# Tuning a minibinder against a UPF0033 protein, swap by swap

The target was a UPF0033 domain-containing protein from Rhodospirillales: MSENFLDATGLKCPIPVLRARKAMKPLAIGEILEIHATDPSAELDFKNFCETTGHELISFEEQADDILVMKIKKMT

The starting design was an 84-residue minibinder: GNENRAFADLDRIKARQSAKERAEFDRLKKEVEKSDDLDRLGRRIVRLIKKVDPGAINAANMVRRLAKKRDREALIAVLDYLVN

Predicted complex (target, then binder):
Amino acid sequence: MSENFLDATGLKCPIPVLRARKAMKPLAIGEILEIHATDPSAELDFKNFCETTGHELISFEEQADDILVMKIKKMT
Amino acid sequence: GNENRAFADLDRIKARQSAKERAEFDRLKKEVEKSDDLDRLGRRIVRLIKKVDPGAINAANMVRRLAKKRDREALIAVLDYLVN
Repeated sequence: MSENFLDATGLKCPIPVLRARKAMKPLAIGEILEIHATDPSAELDFKNFCETTGHELISFEEQADDILVMKIKKMT
Repeated sequence: GNENRAFADLDRIKARQSAKERAEFDRLKKEVEKSDDLDRLGRRIVRLIKKVDPGAINAANMVRRLAKKRDREALIAVLDYLVN
């Protein structure tokens, strides 16, 4: 599967979700978008994004320097 | 949340806007990039959102909050999303 990446570090709501919505559009079903974010609300925002779009949050991880790493699978 | 409803509103606006309205959003984006009067531009963006879809209340409220906070980057991101 292709790997796709969105660097949303340093960005605040609503920008990370808007960028992710745009980045998900050209993906084929089954492709995964990896997102890095530093906004504390990003976990909830991207959980809600997946619930409303039907995409799957396949992993969530907090890395060094409070960077949140999320992987979202295109499902529709 | 209110943010989820705002994104749904934006999707409806993107789907319903005419070519003329899309061009108006693009012109507003360019003005937001250059102008310091984000409060006035925010009101113009809200007016256009409501013209396309009077029920897009959450998108309008998002734009109002962003303009009040003078969040130029976020306003550009919203307009870019609607245009592209």

The site on the target ran from a loop (Leu11, Lys12, Cys13, Pro14) into a helical stretch bearing hydrophobic Ile15, Val17 and Leu18 and positively charged Arg19, Arg21, Lys22 and Lys25. Asp45, Asn48 and Thr52 completed it. The binder met this surface mainly with helices 1 and 5, helped by helix 4 and its N-terminal loop.

Every structure and effect on binding described here came from a prediction model, not a laboratory experiment. Each step was built on and compared with the working design, the best one up to that point.

## Step 1: D11E

With D11E, the binder was predicted to rank below the starting design. Asp11, in binder helix 1, had formed a salt bridge with target Arg21, whereas the variant could not be placed reliably on the target. Glutamate keeps the charge but adds a carbon, so the shorter reach may have suited the bridge. Asp11 stayed.

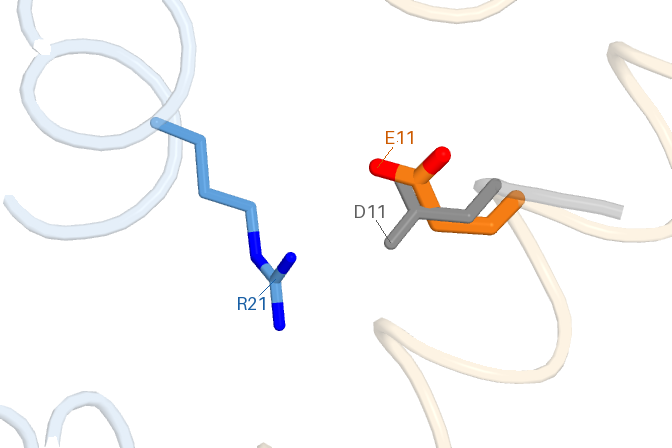
D11E beside target Arg21, with the old side chain gray, the new one orange and the target's residues blue. Dashes in these pictures mark polar contacts in a single prediction; the text follows the consensus of the predictions, so the two can differ.

## Step 2: F7W

F7W was expected to leave the binder holding the target far less tightly. Phe7, in binder helix 1, had nestled against target Pro14, Val17, Leu18 and Arg21. No trustworthy complex emerged with tryptophan, whose fused rings were perhaps too broad for that largely hydrophobic patch. The swap was dropped.

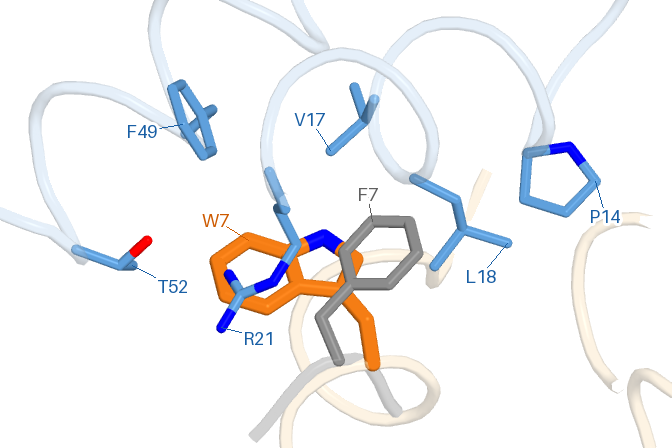
F7W among target Pro14, Val17, Leu18, Arg21, Phe49 and Thr52.

## Step 3: E3L

Modeling suggested that, with E3L, the binder roughly retained its affinity. Glu3, in the binder's N-terminal loop, had rested on target Cys13, and leucine did the same. Removing the charge without reaching anything new apparently bought little, and the working design kept Glu3.

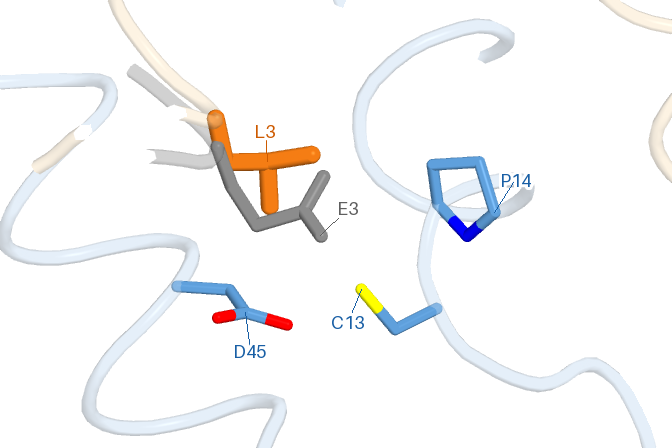
E3L near target Cys13, Pro14 and Asp45.

## Step 4: A77W

The A77W variant suffered a large loss of predicted affinity. Ala77, in binder helix 5, had sat against target Ile15, but with tryptophan the binding mode was uncertain. Where a lone methyl group already reaches the target, there is probably no room for an indole. Alanine remained.

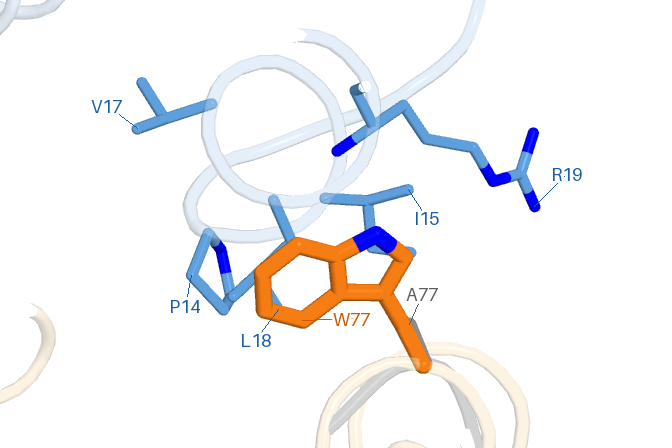
A77W laid onto the earlier design's pose, with target Pro14, Ile15, Val17, Leu18 and Arg19.

## Step 5: Y81E

After Y81E, computed affinity was about unchanged. Tyr81, in binder helix 5, had packed against target Leu18 and Arg21 and hydrogen-bonded to the latter. Glutamate instead formed salt bridges with target Arg21 and Lys25. Pairing with these positive charges seemed to offset the lost ring, but with no net gain, Tyr81 stayed.

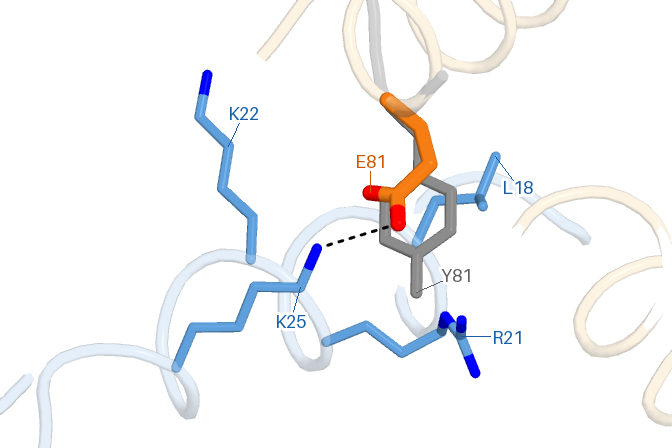
Y81E facing target Leu18, Arg21, Lys22 and Lys25.

## Step 6: G1S + K14I

According to the model, G1S + K14I likely enhanced binding. Lys14, in binder helix 1, had held its positive charge close to target Lys25, while neutral isoleucine merely brushed that residue. At the binder's N-terminus, Gly1 had made no steady contact, and serine just grazed target Asn48.

Relief of charge repulsion is a plausible explanation, though neither swap was tested alone. Both entered the working design.

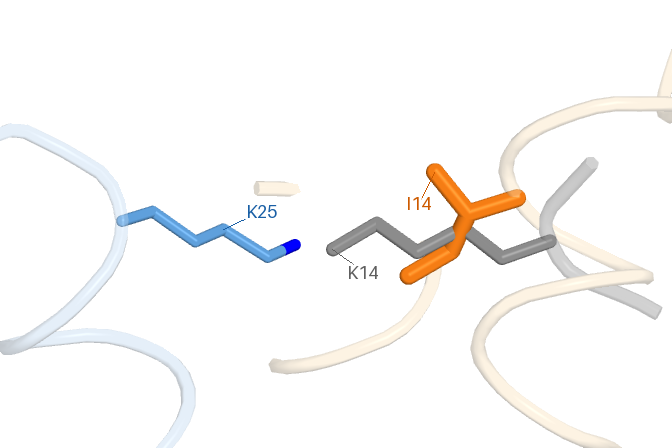
K14I next to target Lys25.

## Step 7: S1Y + D11E

With S1Y + D11E, the binder ranked below the working design in predicted binding. Binder Ser1 had lightly touched target Asn48, and binder Asp11 had paired with target Arg21. The variant gave no dependable structure for comparison. D11E had been unfavorable alone, making it the natural suspect, but the tyrosine's part remained unknown. Neither was kept.

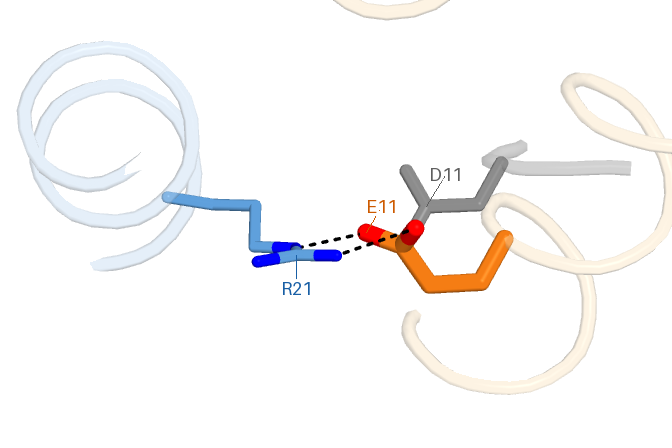
The D11E swap of this pair, beside target Arg21.

## Step 8: I14V + Y81R

I14V + Y81R probably left the binder attached much less tightly, by the model's estimate. Binder Ile14 had only skimmed target Lys25, while binder Tyr81 had lain across target Leu18, Arg21, Lys22 and Lys25, hydrogen-bonding to Arg21. The variant found no convincing position. An arginine among those positive side chains could well have been repelled, although the valine's effect was not separated out. Both swaps were discarded.

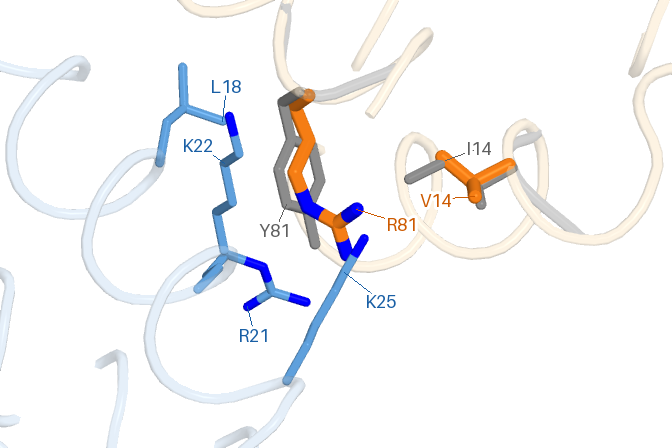
I14V + Y81R laid onto the earlier design's pose, with target Leu18, Arg21, Lys22 and Lys25.

## Step 9: F7Y

Modeling suggested that the binder gained affinity with F7Y. Like phenylalanine before it, the helix 1 tyrosine packed against target Pro14, Val17, Leu18 and Arg21. Elsewhere, binder Asn84 picked up a contact with target Lys22.

Unlike tryptophan, tyrosine preserves the single-ring shape, which may be why it fitted. The contacts did not reveal what its hydroxyl added. Tyr7 joined the working design.

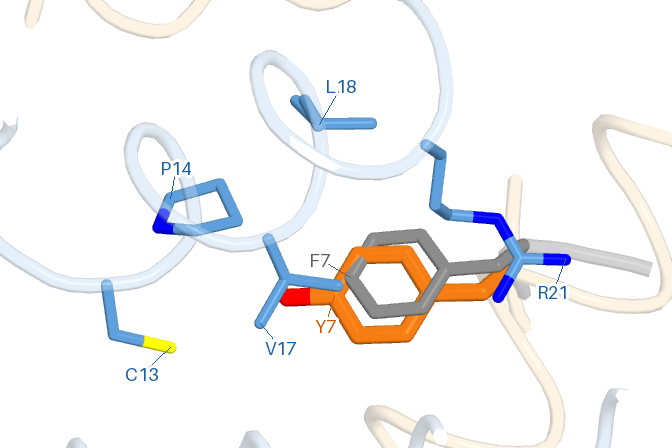
F7Y among target Cys13, Pro14, Val17, Leu18 and Arg21.

## Step 10: L10K

The L10K variant lost much of its modeled affinity. Leu10, in binder helix 1, had made only glancing contact with target Leu18, and the variant could not be placed with confidence. So slight a contact hardly explains the loss. Lysine may have been repelled by the target's positive charges or unsettled the binder's own packing. Leu10 was retained.

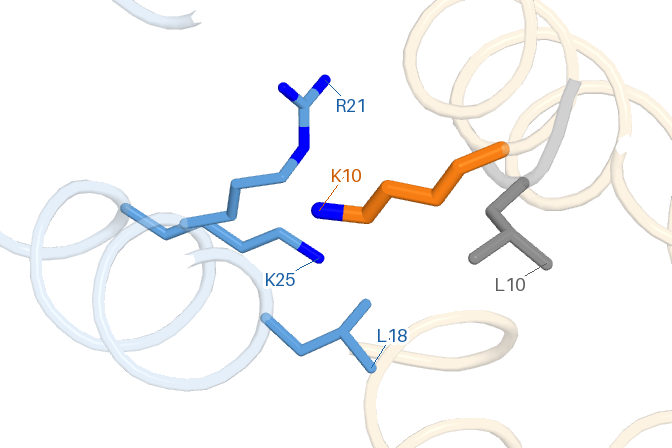
L10K laid onto the earlier design's pose, near target Leu18, Arg21 and Lys25.

## Step 11: A74L

Predicted affinity after A74L was sharply reduced. Ala74, about a turn from Ala77 in binder helix 5, had also pressed against target Ile15. Leucine yielded no reliable complex. Although it is hydrophobic, its bulk presumably kept the helix from lying close to the target. The swap was rejected.

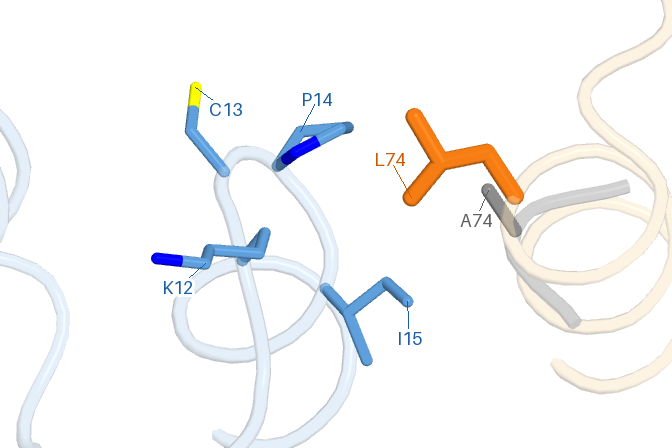
A74L beside target Lys12, Cys13, Pro14 and Ile15.

## Step 12: V78M + N84D

Going by the model, V78M + N84D likely had little effect on binding. Val78, in binder helix 5, had packed against target Leu18, which methionine scarcely reached. At the binder's C-terminus, aspartate leaned on target Lys22 as asparagine had, with no salt bridge despite the opposite charges. Binder Glu3 also lost touch with target Cys13. The pair seemed tolerated but was not carried forward.

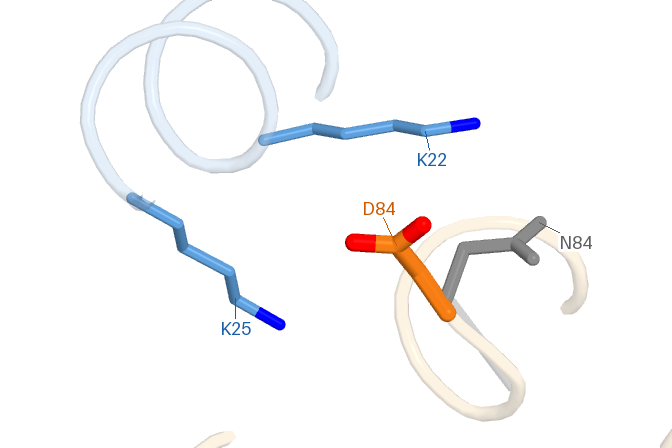
N84D near target Lys22 and Lys25.

## Step 13: A74T + V78D

With A74T + V78D, the binder was predicted to fall far below the working design. In binder helix 5, Ala74 had met target Ile15 and Val78 had met target Leu18, but the variant had no well-defined binding mode. Threonine may have crowded a tight spot, and aspartate would pay to shed water against a hydrophobic surface. Either or both could have been responsible, and neither was kept.

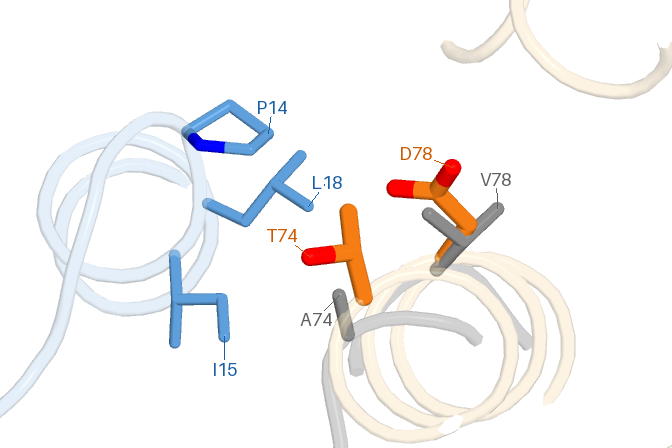
A74T + V78D opposite target Pro14, Ile15 and Leu18.

## Step 14: D80L

D80L was expected to loosen the binder's hold on the target. Asp80, in binder helix 5, had formed a salt bridge with target Lys22, which leucine only brushed. That faint touch was apparently no substitute for a charge pair, so Asp80 stayed.

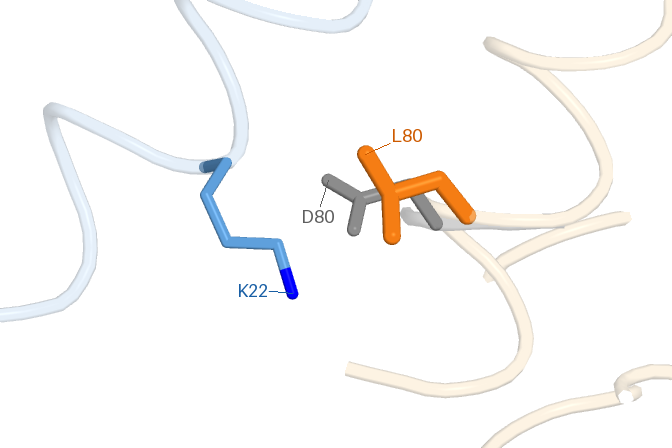
D80L beside target Lys22.

## Step 15: L66F

Modeling indicated that the binder lost a great deal of affinity with L66F. Leu66, in binder helix 4, had rested on target Pro14, and so did phenylalanine. However, binder Glu3, Met62 and Val78 lost their packing against target Cys13, Pro14 and Leu18, respectively. The larger ring may have propped the surfaces apart. Leu66 remained.

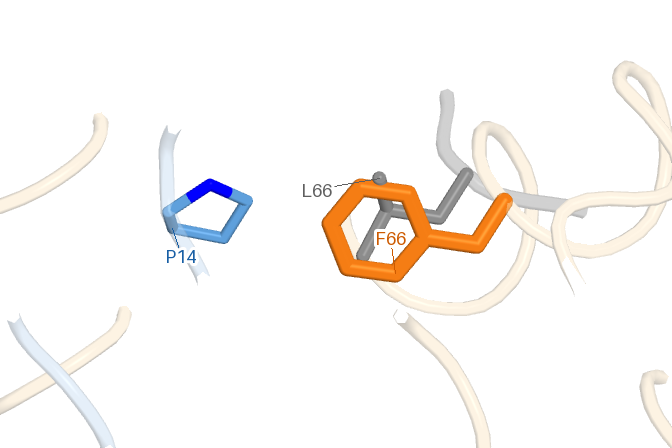
L66F next to target Pro14.

## Step 16: E3Y

The E3Y variant gained predicted affinity. Where the binder's loop glutamate had touched target Cys13, tyrosine covered Pro14 as well, although binder Asn84 gave up its contact with target Lys22. Aromatic rings often pack well against proline, and that added reach could explain why tyrosine helped where leucine had not. Tyr3 became part of the working design.

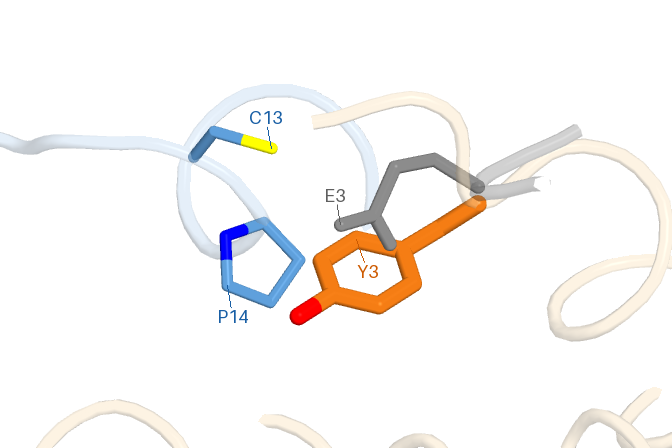
E3Y beside target Cys13 and Pro14.

## Step 17: N4T + E73V

Computed affinity after N4T + E73V stayed about level. In binder helix 1, Asn4 had contacted target Asn48, whereas threonine met target Thr52. In helix 5, valine packed against target Ile15 just as Glu73 had.

Binder Ala77 and Asp80 gained packing against target Leu18 and Lys22, respectively, and a backbone hydrogen bond linked binder Tyr81 to target Lys25. These extra contacts brought no evident benefit, and the pair was set aside.

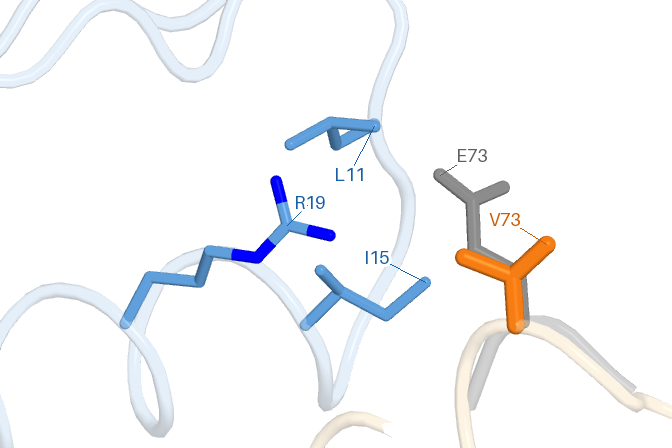
E73V near target Leu11, Ile15 and Arg19.

## Step 18: Y81Q

By the model's account, Y81Q likely diminished binding a great deal. Binder Tyr81 had spanned target Leu18, Arg21, Lys22 and Lys25. Glutamine kept the hydrogen bond to Arg21 and added one to the backbone of Leu18, but packed only against Leu18, which binder Val78 no longer did.

Glutamine offers neither tyrosine's broad ring nor glutamate's negative charge, which may be why hydrogen bonds were not enough. Tyr81 stayed.

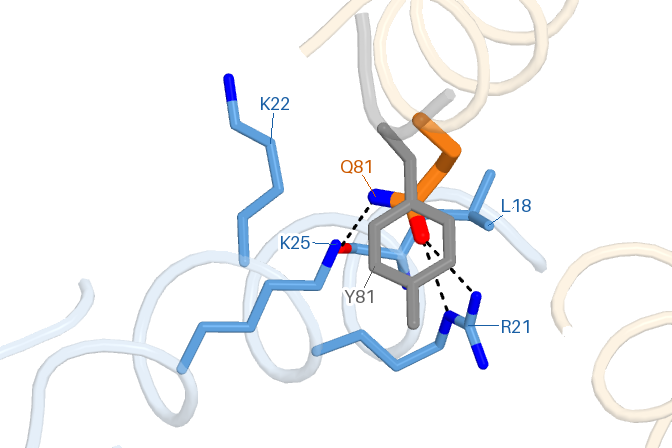
Y81Q facing target Leu18, Arg21, Lys22 and Lys25.

## The final design

The best design came from step 16 and carried G1S + E3Y + F7Y + K14I. It ranked far above the start in predicted binding, and its interface was modeled with confidence.

Its sequence was: SNYNRAYADLDRIIARQSAKERAEFDRLKKEVEKSDDLDRLGRRIVRLIKKVDPGAINAANMVRRLAKKRDREALIAVLDYLVN

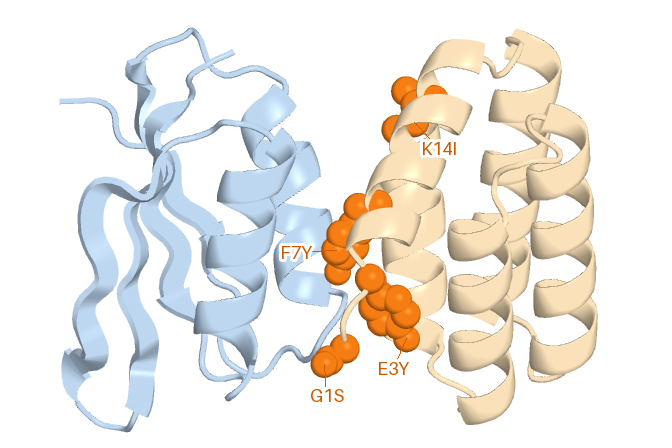
The final complex, with the target pale blue, the binder pale orange and side chains that differ from the start as orange spheres.

## What this target wants from a binder

The predictions favored tyrosine at three binder positions: 3, over target Cys13 and Pro14; 7, on the patch around target Val17 and Leu18; and 81, across target Leu18 and the adjoining positive residues. Glutamate matched tyrosine at 81 in the starting design, but glutamine later fell far short.

Close packing seemed to need restraint in size. The model preferred binder Ala74 and Ala77 against target Ile15, and binder Leu66 against target Pro14. Larger replacements there fared badly, as did tryptophan at position 7. Binder position 78, facing target Leu18, probably did best staying hydrophobic, though it was changed only in pairs.

Around the target's positive charges, the predictions favored aspartates at binder positions 11 and 80, bridging to target Arg21 and Lys22, and a neutral residue at 14, a swap made together with G1S. They argued against lengthening Asp11 or replacing Asp80 with leucine and, more tentatively, against positive side chains at binder positions 10, 14 and 81.